Editing an antibody Fv against a cyanobacterial DUF3136 protein

The target is a DUF3136 domain-containing protein from Cyanobacteriota: MLTAGKVPTIGDLEAGFSTYCQALRRLVAEGRDVESIRRTLCWDYLSRLHTSIPQSYRSPDDLLQRYKRNPTPTRSN

The starting Fv, numbered sequentially along each chain: VH: EVQLVESGGGLVQPGGSLRLSCAASGFTIGSSYMNWVRQAPGKGLEWVANILPGGDKTYYVDSVRGRFTISRDNAKNSLYLQMNSLRAEDTAVYYCARLNFGLDGSNLRGLLYWGQGTLVTVSS VL: DIQMTQSPSTLSASVGDRVTITCRASQSIISFLAWYQQKPRKAPKLLIYKASNLQSGVPSRFSGSGSGTEFTLTISSLQPDDFATYYCQQLFEYPLTFGGGTKVEIK

All structures and binding outcomes here are computed rather than measured.

Q: The first design makes heavy-chain L108W in CDR-H3 and light-chain Y94V in CDR-L3. The starting Fv has no reliable placement on the target, so its contacts are unknown. Is binding preserved?

A: No, predicted binding is reduced, and the placement remains uncertain. One loop gains a bulky ring while the other loses one, and either could be responsible. The starting Fv remains the current lead.

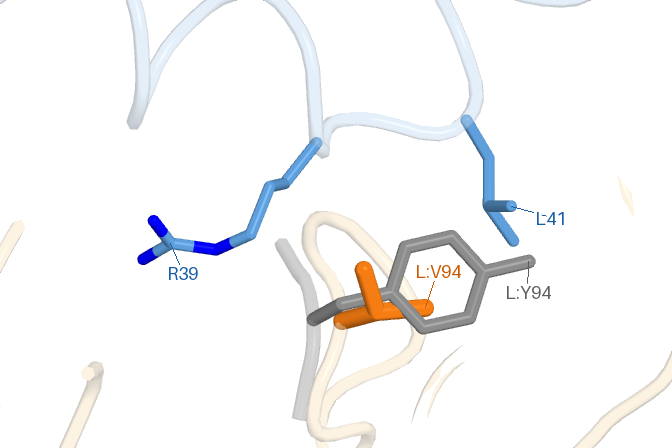
Light-chain Y94V with target Arg39 and Leu41, showing the old side chain in gray, the new in orange and target residues in blue. Each close-up shows one of several predicted models, with close polar atoms joined by dashes; a bond that most other predictions lack is treated as absent in the text.

Q: Heavy-chain G105H gives a flexible CDR-H3 position a polar ring, and light-chain F92E makes a CDR-L3 aromatic acidic. Does this design bind more tightly than the current lead?

A: No, it is predicted to bind less tightly and is dropped. No dependable structure emerges to show why.

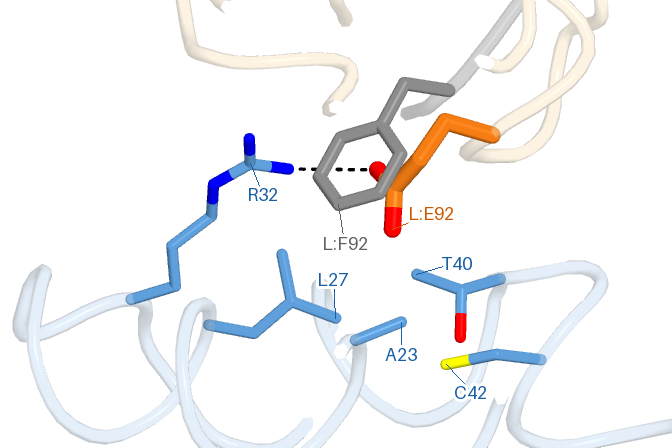
Light-chain F92E with target Leu27, Arg32 and Thr40.

Q: What happens to binding when heavy-chain L52I moves a side-chain branch in CDR-H2 and light-chain F92Y adds a hydroxyl to the ring?

A: It is predicted to go down, although both edits are conservative. The interface is still undefined, and neither edit is kept.

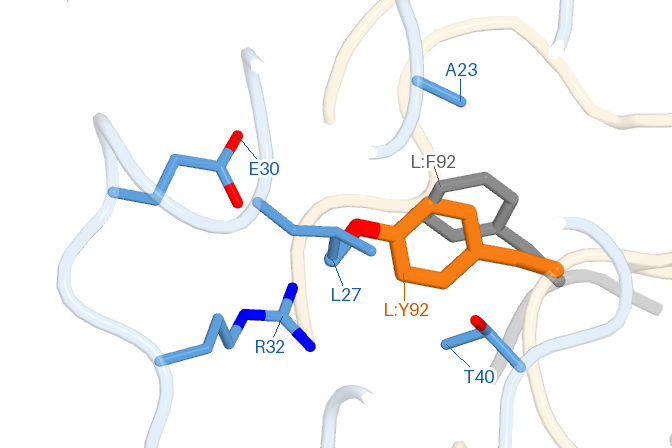
Light-chain F92Y with target Leu27, Glu30 and Thr40.

Q: Heavy-chain F101W enlarges a CDR-H3 aromatic, while light-chain F32T replaces one in CDR-L1 with a small polar residue. Is binding preserved?

A: No, computed binding is reduced, so the current lead stands. Losing the light-chain ring may remove useful nonpolar surface, but there are no trustworthy contacts to check.

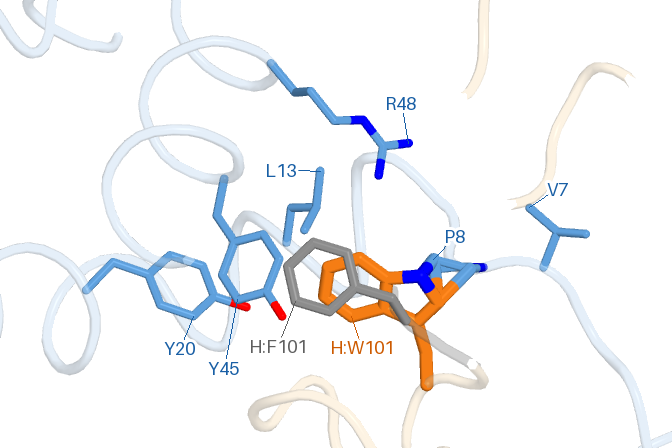
Heavy-chain F101W with target Tyr20, Tyr45 and Arg48.

Q: Heavy-chain F101Y adds a hydroxyl, and light-chain Y94K trades a ring for a positive charge. Does this design bind more tightly than the current lead?

A: No, it is predicted to bind about as tightly and is not adopted. It does take a defined position, with heavy-chain Tyr101 against target Pro8 and Tyr45. Light-chain Lys94 lies along target Arg39, makes backbone hydrogen bonds with it, and forms a salt bridge with target Asp44. These contacts look chemically sensible and do not explain the lack of a gain.

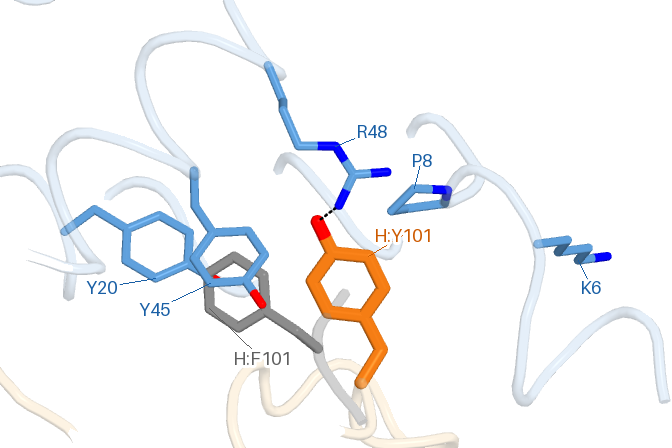
Heavy-chain F101Y with target Pro8, Tyr20 and Tyr45.

Q: What happens to binding when heavy-chain L52N turns a hydrophobic residue polar and light-chain Q27W puts a large aromatic into CDR-L1?

A: It is expected to stay about the same. The complex is too uncertain to tell whether the edits are harmless or cancel out, and the current lead is unchanged.

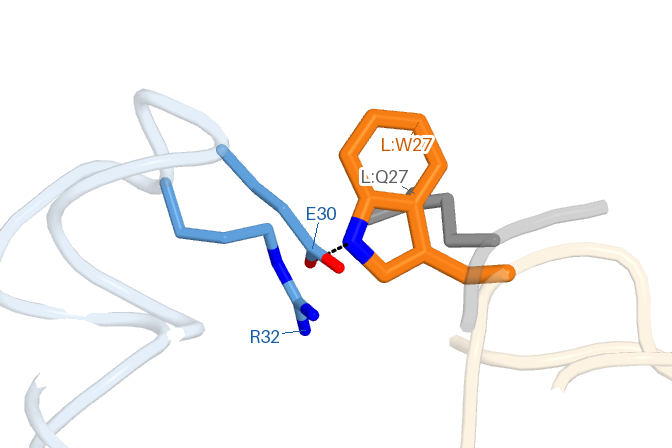
Light-chain Q27W with target Glu30 and Arg32.

Q: Light-chain F32S removes a ring, and light-chain F92Y makes another more polar. Is binding preserved?

A: No, it is reduced in the prediction, and the pair is discarded. Both edits make the light-chain surface less hydrophobic, a possible cause that the unsettled structure cannot confirm.

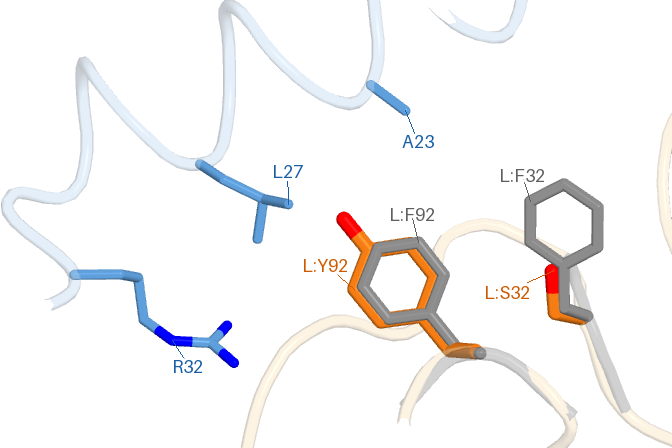
Light-chain F92Y and F32S with target Ala23, Leu27 and Arg32.

Q: Heavy-chain Y33K replaces a CDR-H1 aromatic with a flexible cation, and light-chain L96F adds bulk to CDR-L3. Is binding tighter than in the current lead?

A: No, modelled binding is weaker, and neither edit stays. Without a clear binding arrangement, the cause remains open.

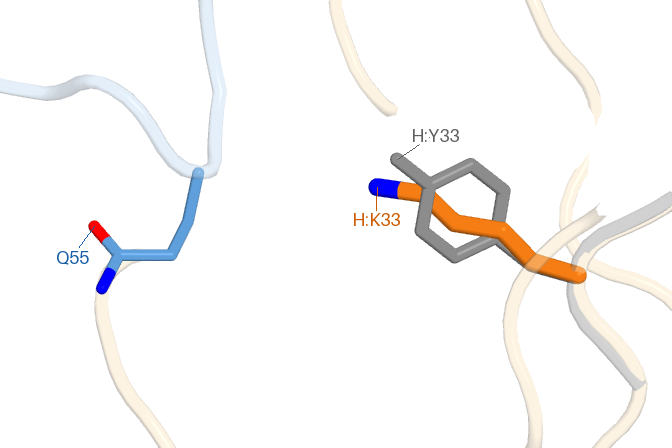
Heavy-chain Y33K with target Gln55.

Q: What happens to binding when light-chain I30D puts a charge at a hydrophobic CDR-L1 position and light-chain Y94F removes a hydroxyl?

A: The prediction goes down, and the design is set aside. The edits could cost a nonpolar contact and a hydrogen bond, respectively, though this is inferred from chemistry alone.

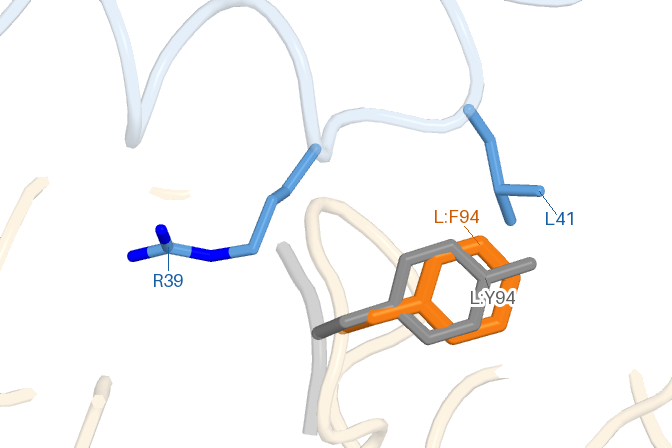
Light-chain Y94F with target Arg39 and Leu41.

Q: Is binding preserved when heavy-chain D104Q, which neutralizes a CDR-H3 acid, accompanies light-chain F92Y?

A: No, predicted binding is reduced, with no reliable contacts to explain it. The starting Fv is still the current lead.

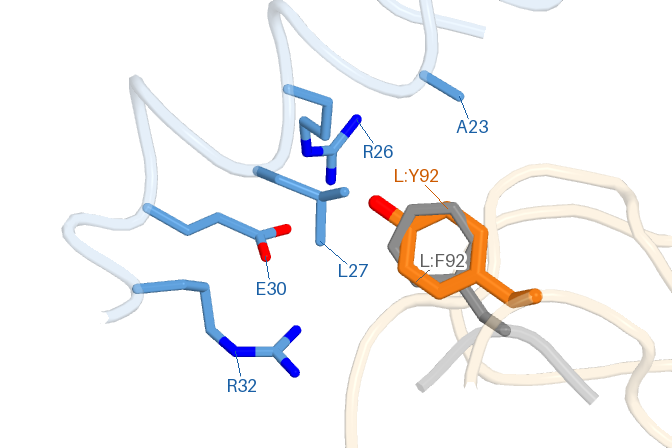
Light-chain F92Y with target Ala23, Arg26 and Leu27.

Q: In CDR-H3, heavy-chain F101M swaps a ring for a flexible chain, and heavy-chain L103V shortens a hydrophobic residue. Does this design bind more tightly than the current lead?

A: No, computed binding is about equal, and the edits are left behind. The Fv does find a defined position, where heavy-chain Val103 meets target Leu2 but heavy-chain Met101 makes no lasting contact. Touching the target's possibly mobile N-terminus may offer little.

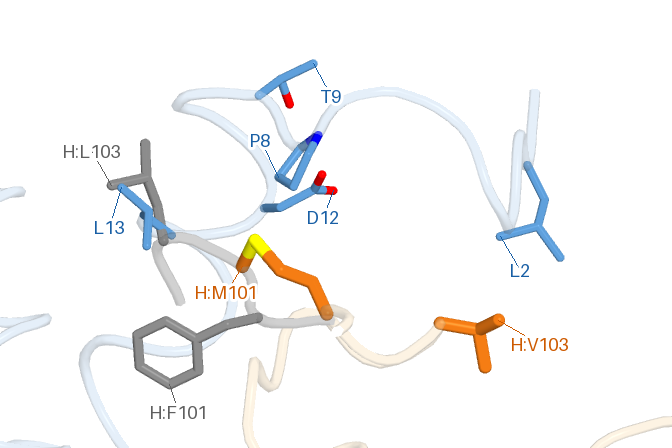
Heavy-chain F101M and L103V with target Leu2, Pro8 and Leu13.

Q: What happens to binding when heavy-chain G102L, a bulky replacement for a CDR-H3 glycine, joins light-chain F92Y?

A: It is expected to go down, again without a settled interface, and the pair is dropped. Light-chain F92Y has now lost with four different partners, which casts suspicion on its hydroxyl, although it has not been tried alone.

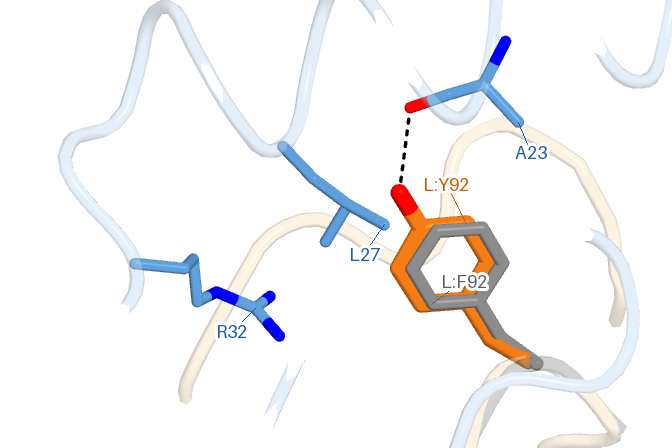
Light-chain F92Y with target Ala23, Leu27 and Arg32.

Q: Light-chain F32G removes a side chain entirely, and light-chain L91F adds a ring in CDR-L3. Is binding preserved?

A: No, modelled binding is reduced, the placement is unclear, and the current lead holds. Thr, Ser and Gly at light-chain position 32 all appear in losing designs, suggesting that the phenylalanine is useful.

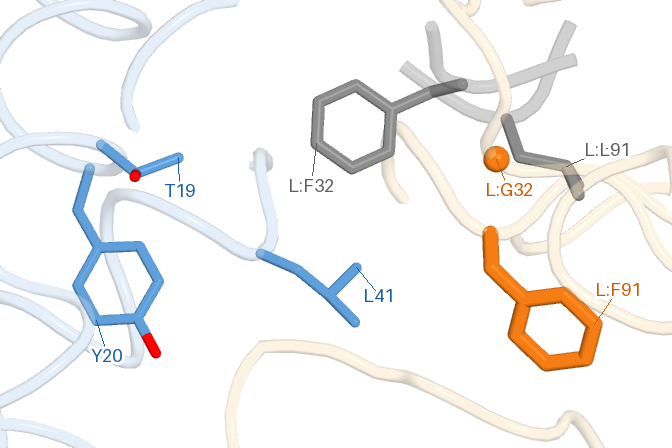
Light-chain F32G and L91F with target Thr19, Tyr20 and Leu41.

Q: Heavy-chain G105S adds a small polar side chain, and light-chain F92L trades a ring for a branched aliphatic one. Does this design bind more tightly than the current lead?

A: Yes, it is predicted to bind far more tightly, and it becomes the current lead with both edits. Light-chain Leu92 nestles against target Leu27 and Thr40, and its backbone hydrogen-bonds to that of target Leu41. Heavy-chain Ser105 only grazes target Ala15.

Leucine may fit a nonpolar site where Phe and Tyr are too bulky and Glu too polar. The serine could also help by shaping CDR-H3, so the credit belongs to the pair.

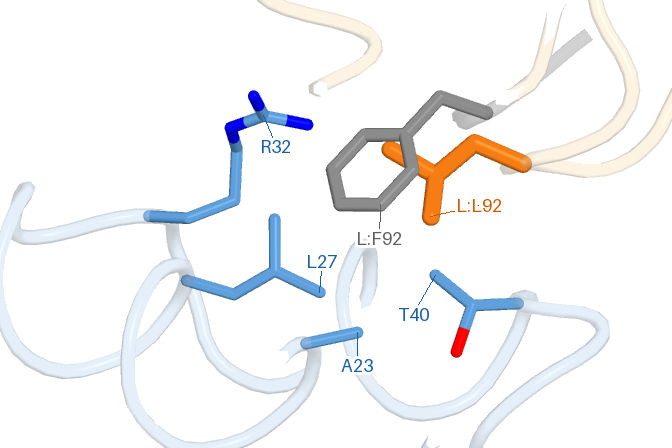
Light-chain F92L with target Ala23, Leu27 and Thr40.

Q: Heavy-chain S31A removes the hydroxyl from a CDR-H1 residue that brushes target Lys6. Light-chain F32L replaces a ring resting against target Tyr20 and Ala23. What happens to binding?

A: It is predicted to fall steeply, and neither edit is kept. Heavy-chain Ala31 has no persistent contact, while light-chain Leu32 touches target Thr19 and Tyr20 but no longer Ala23. Elsewhere, heavy-chain Phe101 loses target Tyr20, light-chain Leu92 loses target Leu27, and light-chain Ser28 loses its backbone hydrogen bond with target Arg32, although heavy-chain Tyr59 gains target Arg39.

The flat ring may help seat several loops at once. That fits the other losses at light-chain position 32, but the heavy-chain edit may contribute.

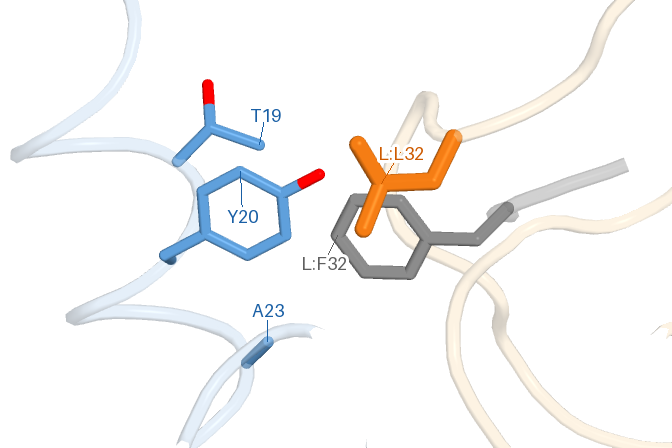
Light-chain F32L with target Thr19, Tyr20 and Ala23.

Q: Heavy-chain L52N alters a leucine touching target Asp44. Light-chain L92H alters the one that meets target Leu27 and Thr40 and bonds to the target's Leu41 backbone. Is binding preserved?

A: No, predicted binding is greatly reduced, and the Fv can no longer be placed reliably. The current lead stays. Heavy-chain L52N was earlier part of a neutral pair, so a polar ring beside target Leu27 seems the likelier problem. That earlier comparison, however, had no defined interface to lose.

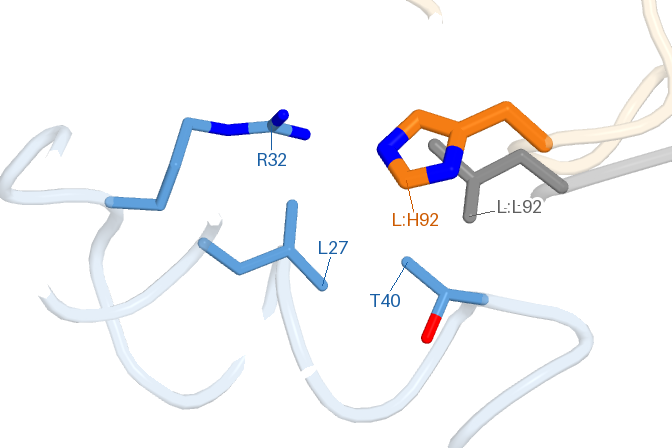
Light-chain L92H with target Leu27, Arg32 and Thr40.

Q: Heavy-chain G102E and D104G shift an acid and a glycine within CDR-H3, where neither old residue touches the target consistently. Does this design bind more tightly than the current lead?

A: Yes, computed binding is tighter, and both edits are carried forward. Heavy-chain Gly104 makes a backbone hydrogen bond to target Tyr45, while heavy-chain Glu102 only skims target Tyr45 and Arg48. Target Arg48 gains packing from heavy-chain Tyr33 and a backbone hydrogen bond with heavy-chain Phe101, while heavy-chain Tyr59 loses its hydrogen bond to target Asp44.

The new glutamate shows no salt bridge. More plausibly, the two edits together let the loop bend so that its backbone meets the target helix.

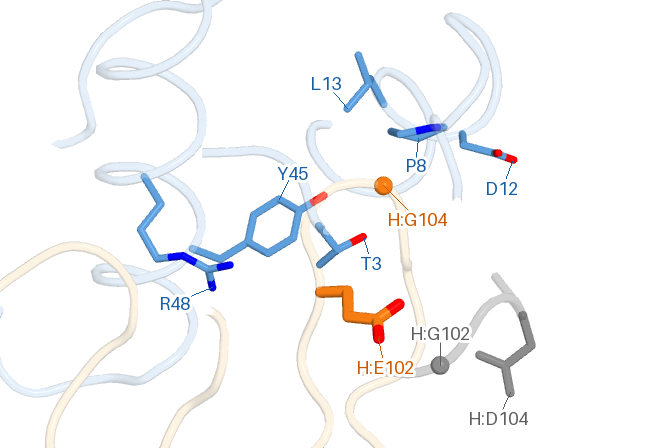
Heavy-chain D104G and G102E with target Leu13, Tyr45 and Arg48.

The best design overall carries heavy-chain G102E, D104G and G105S with light-chain F92L. It has a confidently modelled interface and is predicted to bind far better than the start.

Its sequence: VH: EVQLVESGGGLVQPGGSLRLSCAASGFTIGSSYMNWVRQAPGKGLEWVANILPGGDKTYYVDSVRGRFTISRDNAKNSLYLQMNSLRAEDTAVYYCARLNFELGSSNLRGLLYWGQGTLVTVSS VL: DIQMTQSPSTLSASVGDRVTITCRASQSIISFLAWYQQKPRKAPKLLIYKASNLQSGVPSRFSGSGSGTEFTLTISSLQPDDFATYYCQQLLEYPLTFGGGTKVEIK

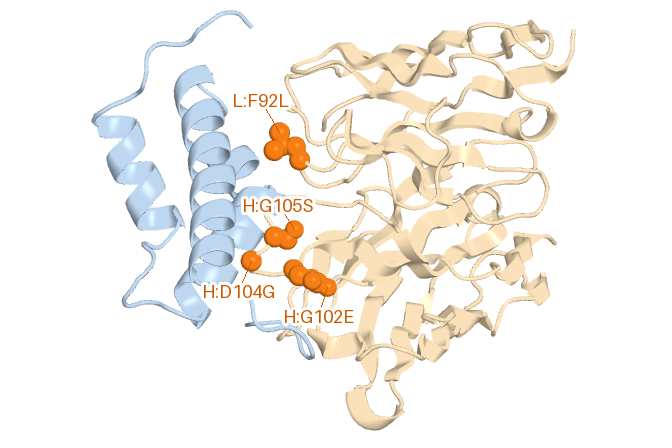
The final complex, with the target pale blue, the binder pale orange and side chains that differ from the start as orange spheres.

The predictions favor a hydrophobic center around target Leu41, supplied by heavy-chain Tyr33, Leu99, Phe101 and Leu108 and light-chain Tyr94 and Leu96. Beside it, they favor a medium aliphatic residue at light-chain 92 against target Leu27 and Thr40, an aromatic at light-chain 32 against target Tyr20 and Ala23, and nonpolar light-chain Ile30 along target Ala23, Arg26 and Leu27.

Polar contacts border this center. Acidic light-chain Glu93 forms salt bridges with target Arg32 and Arg39, light-chain Tyr94 hydrogen-bonds to target Asp44, and heavy-chain Tyr33 to target Arg48. The favored CDR-H3, with glycine at heavy-chain 104, makes backbone hydrogen bonds with target Tyr20, Tyr45 and Arg48 and lays heavy-chain Leu103 against target Tyr45, Arg48 and Leu49.

The predictions disfavor rings or an acid at light-chain 92, smaller nonaromatic residues at light-chain 32 and, more tentatively, lysine at heavy-chain 33 or aspartate at light-chain 30. Because every edit comes with a partner, each of these preferences remains an inference.